The target is probable plastid-lipid-associated protein 11, chloroplastic (PAP11), from Arabidopsis thaliana.

Target sequence: CSIFANPAQRAKRKLLELISEEDRGLRTQKDPKKRDEIVNAIESMTVIGRSSITTDDSLSATWRLLWTTEKEQLFIIEKAGLFGTTAGDVLQVIDVNKRILNNVITFPPDGVFFVRSDIDIASPQRVNFRFNSAVLRGKNWELPLPPFGKGWFENVYMDGEIRVAKDIRGDYLIVDRAPYNWTESFV

Starting minibinder sequence: DPLEELYKALRALYRLARALKLDPESPEAYLELAKALLRLAKALARLAVEEDRAGNYQEALLLYFQAIWALFRALFELELALEQETDPSRREQLERLIKELEDKIREYLERARQLEEKLS

Modelled complex:
């Protein structure tokens, strides 16, 4: 097998290795040294991705969480056990043409929490978003919840496999393209 | 009157949410938001009990889940407050409140499970 990946592929592999055992960021929260290593690797990806357009049609996908520093998302994942469940896949479902973003946390077998957002493309790498509704759904019920917030994120690197983003609060997000499409109509 | 208590809790929550949009990272705001959410949760739970007693199990179930959501959000706000608090006595007080909210969530979840059994 070839092991002579170009510098971008090596930086990407290093980043993915650094996050691989971080439990989507839960372990990183308690390890500032590890956080710094990952952030440095993200900066390498930022340099590689500089000047690329990361808000074109290829942004439309079901994206699956690999790692984040965002405290609310991590809190929900961490406390799923309080509800007798575990957090499954955590997703961002983006459709650039329809200008939508759904942030999704799954709780197998039947639970899901998702937030619907409107988005607009602010620059070649920046997406503005505004939350417009939220839903908590269980086996036999659905509960609308009040949404909150707006902001932006910048996709500092994106390719056919992963996306690396930084947001208005200085949080980081690393996602990959899920091998499936998620929709609200799961019954 | 449970409906009047609900309106009071909602009004307090909306005022505080507007303040958070203006200064969302204030440690005092985290605690105040948590207190408002706890007040809302208690009002929702009282309404849920009334619906349960009236045999309106689906409505009771949804009200309990709304109460649980409010408690869970309050718990998150308290964790943010605790993260910023350095005084040992104040940290202990926050930890006790966090424990109380977790216990309340477990209590409401048990009531919700019992209602789900009635609906199945």
């Amino acid at each position: 097998c070839s092991i002579f990946a170009n510098p971008a592929q090596r930086a990407k592999r290093k980043l993915l290795e650094l996050i691989s055992e971080e439990d989507r960021g839960l372990r990183t929260q308690k390890d500032p040294k590890k956080r710094d290593e990952i952030v440095n690797a993200i900066e390498s990806m930022t340099v590689i991705g500089r000047s690329s357009i990361t808000t074109d049609d290829s942004l439309s996908a079901t994206w699956r969480l690999l790692w984040t520093t965002e405290k609310e998302q991590l809190f929900i994942i961490e406390k799923a056990g309080l509800f007798g469940t575990t957090a499954g896949d955590v997703l961002q479902v983006i459709d650039v043409n329809k200008r939508i973003l759904n942030n999704v946390i799954t709780f197998p077998p039947d639970g899901v929490f998702f937030v619907r957002s409107d988005i607009d493309i602010a620059s070649p790498q920046r997406v503005n978003f505004r939350f417009n509704s939220a839903v908590l759904r269980g086996k036999n019920w659905e509960l609308p919840l009040p949404p909150f917030g707006k902001g932006w994120f910048e996709n500092v690197y994106m390719d056919g496999e992963i996306r690396v983003a930084k947001d208005i609060r200085g949080d980081y997000l690393i996602v990959d393209r899920a091998p499936y499409n998620w929709t609200e109509s799961f019954v | 009157d449970p409906l009047e208590e609900l309106y009071k809790a909602l009004r307090a929550l909306y005022r505080l949410a507007r303040a958070l949009k203006l200064d969302p990272e204030s440690p005092e705001a985290y605690l105040e938001l948590a207190k408002a959410l706890l007040r809302l949760a208690k009002a929702l739970a009282r309404l849920a009990v009334e619906e349960d007693r009236a045999g309106n199990y689906q409505e009771a179930l949804l009200l309990y889940f709304q109460a649980i959501w409010a408690l869970f959000r309050a718990l998150f706000e308290l964790e943010l407050a605790l993260e910023q608090e350095t005084d040992p006595s104040r940290r202990e007080q926050l930890e006790r409140l966090i424990k109380e909210l977790e216990d309340k969530i477990r209590e409401y979840l048990e009531r919700a499970r019992q209602l789900e059994e009635k609906l199945s």

All structures and outcomes here are computed predictions, with no laboratory measurement behind them.

## Mutant 1

With Y14→L in place, the binder is predicted to match the starting design. Neither tyrosine nor leucine at this helix 1 position keeps in contact with the target, which may explain the indifference. The starting sequence remains the working design.

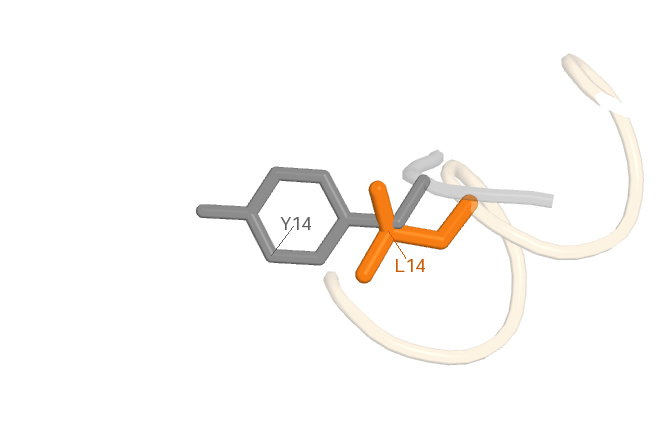
Y14→L, with the previous binder overlaid on the new pose (old side chain gray, new orange; target residues, blue in close-ups, are too distant to appear here). The close-ups each come from a single predicted structure, whose polar contacts are dashed; the text goes by what most predictions agree on, which may be fewer bonds.

## Mutant 2

F76→N is likely a setback. In helix 3, binder F76 rests against target K71, E72 and F75. The asparagine instead hydrogen-bonds to target R169, and the binder sits differently. A small amide probably cannot replace the broad nonpolar face that the ring offers the target helix. F76 is retained.

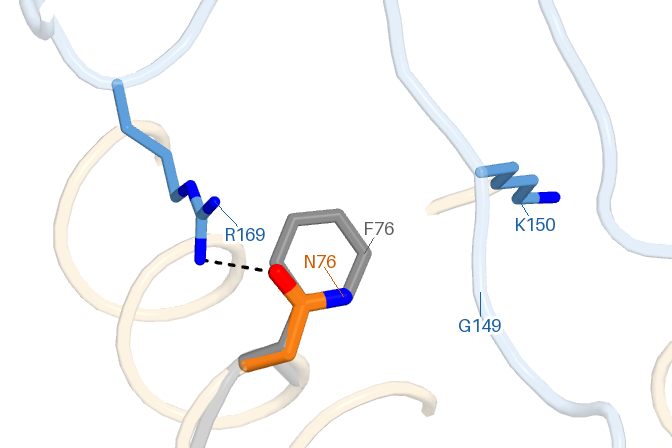
F76→N with target G149, K150 and R169, the previous binder overlaid on the new pose.

## Mutant 3

The modeled change is Y14→E + D23→F, and it appears to enhance binding slightly. Binder E14 grazes target P146, whereas the tyrosine had no lasting contact. Binder loop position 23 engages the target with neither side chain. These contacts hardly explain the gain, and neither mutation can be credited alone. Both enter the working design.

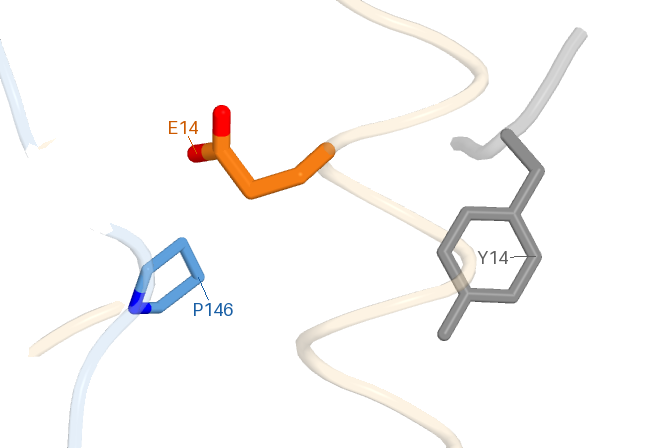
Y14→E beside target P146, with the earlier binder superposed on the new pose.

## Mutant 4

With Y7→F + L10→F + F76→I + I105→T + R106→M in place, the binder is predicted to underperform the working design by a wide margin. Beforehand, binder Y7 brushes target P144 and binder L10 meets target P146. Binder F76 covers target K71, E72 and F75. In helix 4, binder I105 and R106 lean on target L82, with I105 also reaching target F83.

The mutant cannot be placed reliably, so its contacts are unknown. Losing the ring at 76 and putting polar threonine against a hydrophobic patch are plausible costs, but neither is isolated. The set is discarded.

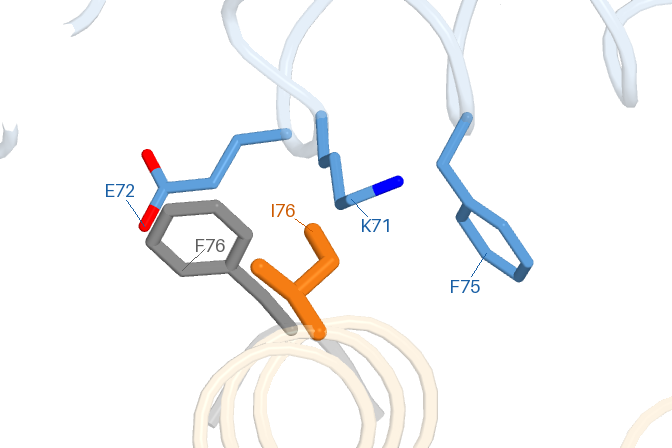
F76→I with target K71, E72 and F75, the previous binder overlaid on the new pose.

## Mutant 5

L10→Y + R11→W + F72→Y is likely a major setback. Binder Y10 keeps the contact with target P146 and adds a hydrogen bond to the backbone of target P144, while binder W11 loses the arginine's faint touch on target P147. In helix 3, binder Y72 still meets target F75, I76 and F83, but no longer K79.

Binder L13 and A17 gain target F148, and binder E14 gains target P147. However, binder E79 loses its salt bridge to target K79, and binder E102 and R106 leave target L82. The added hydroxyl at 72 may suit its largely nonpolar surroundings poorly, although the other mutations could contribute. None is kept.

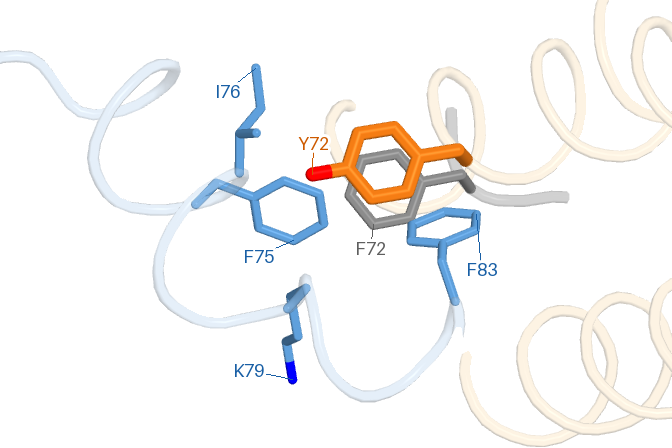
F72→Y among target F75, I76, K79 and F83.

## Mutant 6

Here Y7→W + R11→E + F23→D is modeled, and it appears to impair binding slightly. Binder positions 7 and 11 give up glancing contacts with target P144 and P147, respectively, and the restored aspartate at 23 has no stable target partner. Losing these marginal helix 1 contacts may account for the small cost. The working design is unchanged.

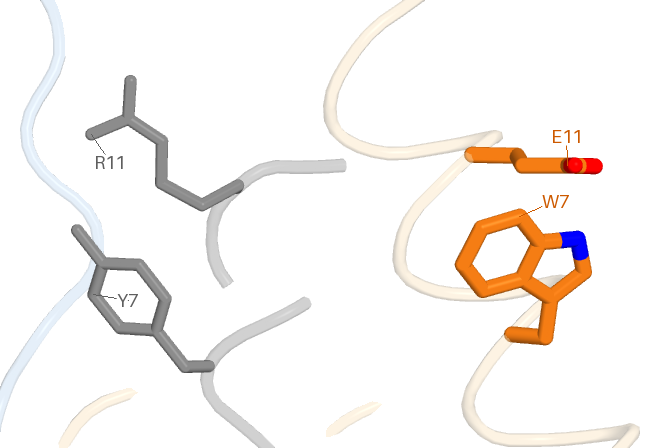
Y7→W + R11→E, with the earlier binder superposed on the new pose and no target residue in range.

## Mutant 7

With Y7→W + R11→E + F23→D + A70→Y + E77→Y in place, the binder is predicted to outperform the working design. Only the two helix 3 tyrosines distinguish it from mutant 6, so the gain traces to that pair in this background.

Binder Y70 just reaches target P146, which the alanine did not, and the other new side chains make no persistent target contact. Elsewhere, binder L61 and L62 now lie against target W141. The tyrosines may therefore act indirectly, by adjusting how helix 3 is seated. All five mutations are carried forward.

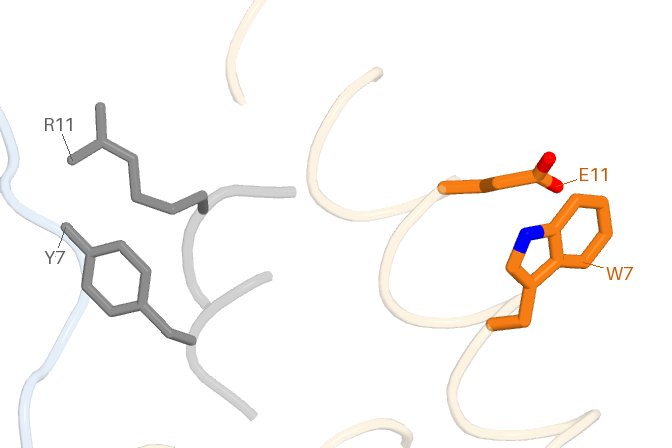
Y7→W + R11→E, with the previous binder overlaid on this mutant's pose and no target residue near enough to draw.

## Mutant 8

L3→E + W7→K + K21→E is likely a wash. Binder positions 3 and 7 have no sustained target contact before or after, which may be why they accept charge. Binder loop residue E21 newly skims target F148, G149 and R169, and binder A17 settles against target F148, without evident benefit. The mutations are not adopted.

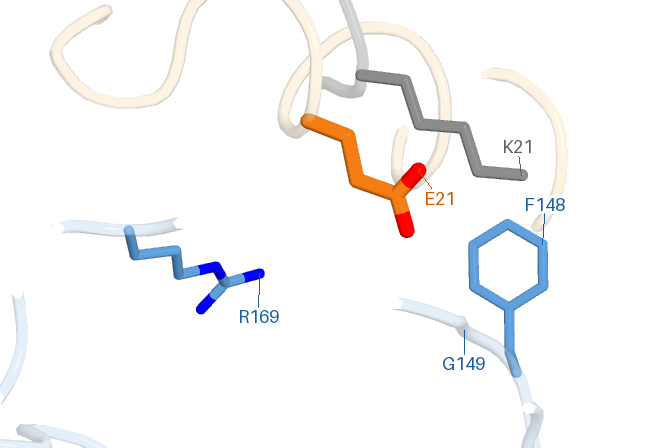
K21→E near target F148, G149 and R169, with the earlier binder superposed on the new pose.

## Mutant 9

This case models Y70→L + L109→W, which appears to leave binding unaffected. Binder L70 loses the light touch on target P146. In helix 4, the larger W109 keeps the leucine's contact with target F83 and extends to target W141.

Among other shifts, binder L61 and L62 lose target W141, binder W7 replaces Q66 against target L143, and binder E79 nears the like-charged target E78. Gains and losses plausibly cancel, and the working design stands.

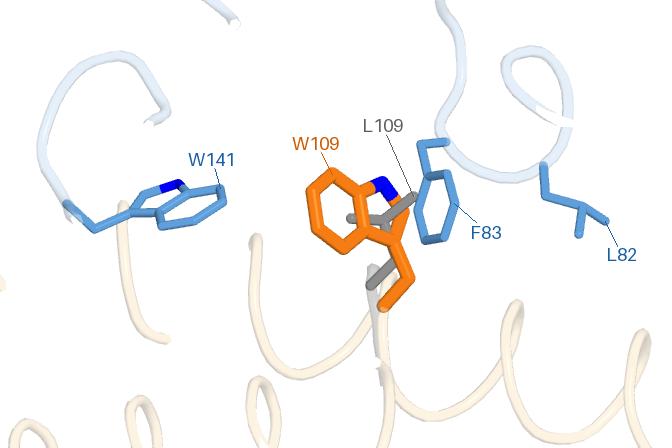
L109→W with target L82, F83 and W141.

## Mutant 10

With K21→E + A36→L in place, the binder is expected to match the working design. Unlike the lysine, binder E21 rests on target K150 and hydrogen-bonds to its backbone. Binder position 36, in helix 2, stays out of the interface. Binder L13 and A17 gain target F148, while binder E102 slips off target L82. A peripheral hydrogen bond may add little because it competes with water. Neither mutation is kept.

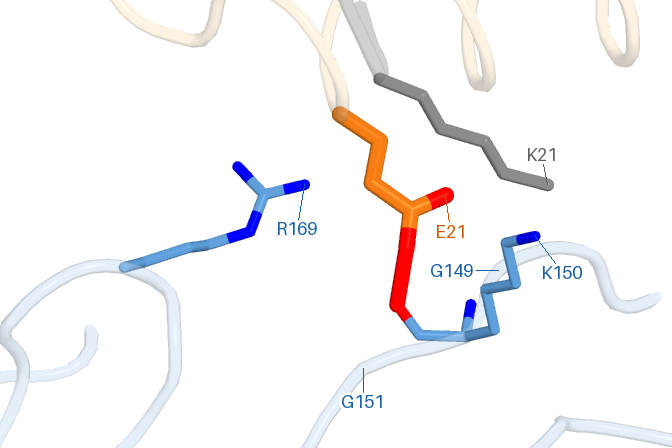
K21→E with target G149, K150, G151 and R169, the previous binder overlaid on the new pose.

## Mutant 11

E14→L is likely neutral. Neither side chain holds a target contact in this background. Elsewhere, binder W7 gains target L143 and a hydrogen bond to the backbone of target P144, while the salt bridge from binder E79 to target K79 disappears. Together with mutant 1, this suggests that position 14 is permissive. E14 stays.

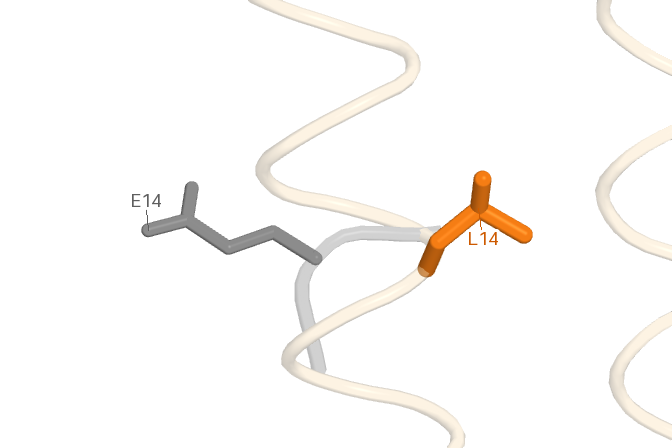
E14→L, with the earlier binder superposed on the new pose and no target residue in range.

## Mutant 12

The modeled combination is A17→L + A36→L + L40→A + L109→M, and it appears to enhance binding. Binder L17 reaches from helix 1 to the ring of target F148, a contact the working design's alanine lacks. Binder M109 preserves the contact with target F83, and the helix 2 pair at 36 and 40 trades bulk outside the interface. Binder F72 adds target L82, while binder E79 loses its salt bridge to target K79.

Fuller hydrophobic coverage of target F148 is a reasonable explanation, but no mutant tests L17 alone. All four mutations join the working design.

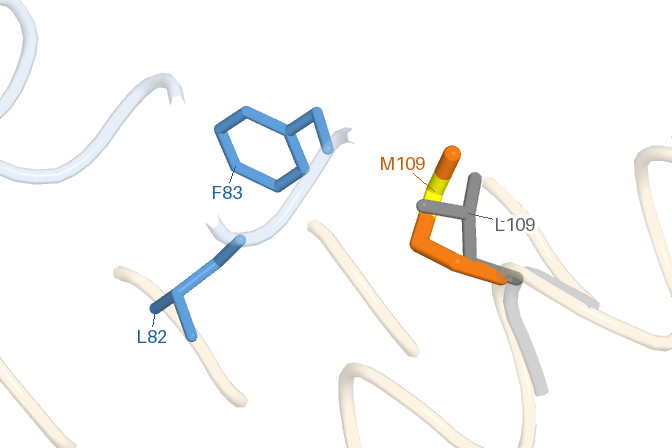
L109→M beside target L82 and F83.

## Mutant 13

With L61→I + S120→Y in place, the binder is predicted to match the working design. The β-branched I61 makes looser contact with target W141 than leucine does, while the binder's C-terminal Y120 lies against target N140, which serine only brushes. Binder L13 and L22 gain target F148, but binder L62 leaves target L143 and binder R113 loses its hydrogen bond to the backbone of target F83. The exchanges seem to balance, and the pair is set aside.

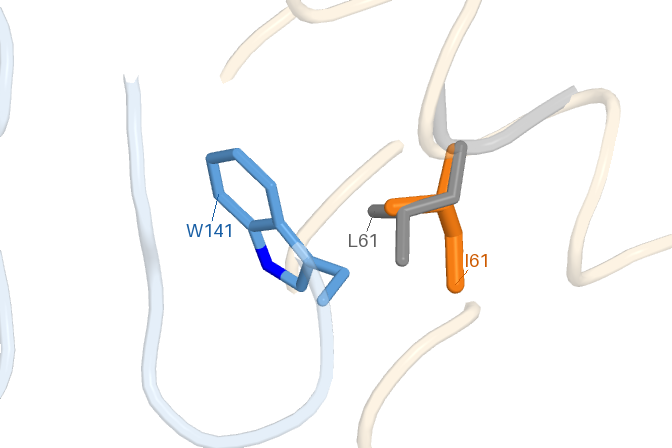
L61→I beside target W141.

## Mutant 14

E79→V + R113→W is likely a wash. Binder V79 meets target F75 as the glutamate does, suggesting that this contact needs no charge. In helix 4, binder W113 trades the arginine's hydrogen bond to the target F83 backbone for packing against target F83 and G84. Binder E116 gains a hydrogen bond to the backbone of target K139. Neither mutation is carried forward.

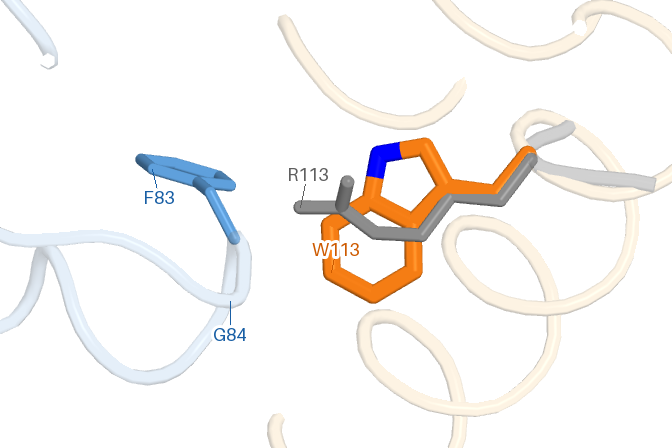
R113→W with target F83 and G84.

## What the predictions favor

Mutant 12 is the best design overall and is predicted to be far better than the start. It carries Y7→W + R11→E + Y14→E + A17→L + A36→L + L40→A + A70→Y + E77→Y + L109→M.

Final sequence: DPLEELWKALEALERLLRALKLDPESPEAYLELAKLLLRAAKALARLAVEEDRAGNYQEALLLYFQAIWYLFRALFYLELALEQETDPSRREQLERLIKELEDKIREYMERARQLEEKLS

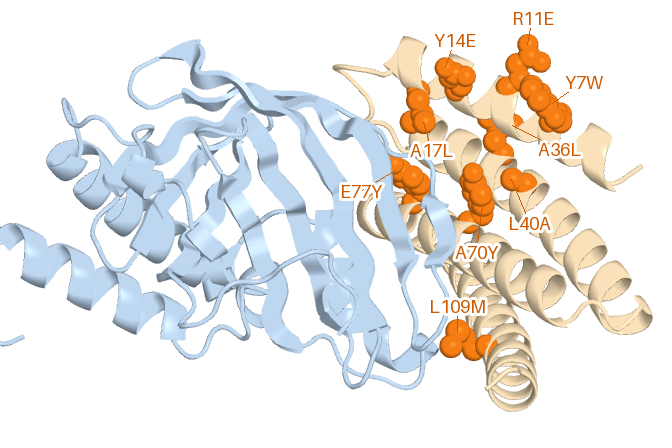
The final complex, with the target pale blue, the binder pale orange and side chains that differ from the start as orange spheres.

The predictions favor a hydrophobic face centered on binder helix 3. Phenylalanines at binder 72 and 76 cover the target's helical surface around F75, and nonpolar binder I68, I105 and M109 surround target F83. Binder L61, L62, F65 and W69 supply aliphatic and aromatic surface for target W141, L143 and L145. At the edges, binder E25, R73, E83 and E102 complement the charges of target R169, E72, K71 and K79, respectively, although these binder positions are untested.

Tyrosines at binder 70 and 77 are favored as a pair, and leucine at 17, facing target F148, as part of a group. Extra peripheral contacts often bring no predicted gain. The predictions argue against a small polar residue at binder 76. Less certainly, because they come only in combination, they also argue against isoleucine at 76, tyrosine at 72 and threonine at 105.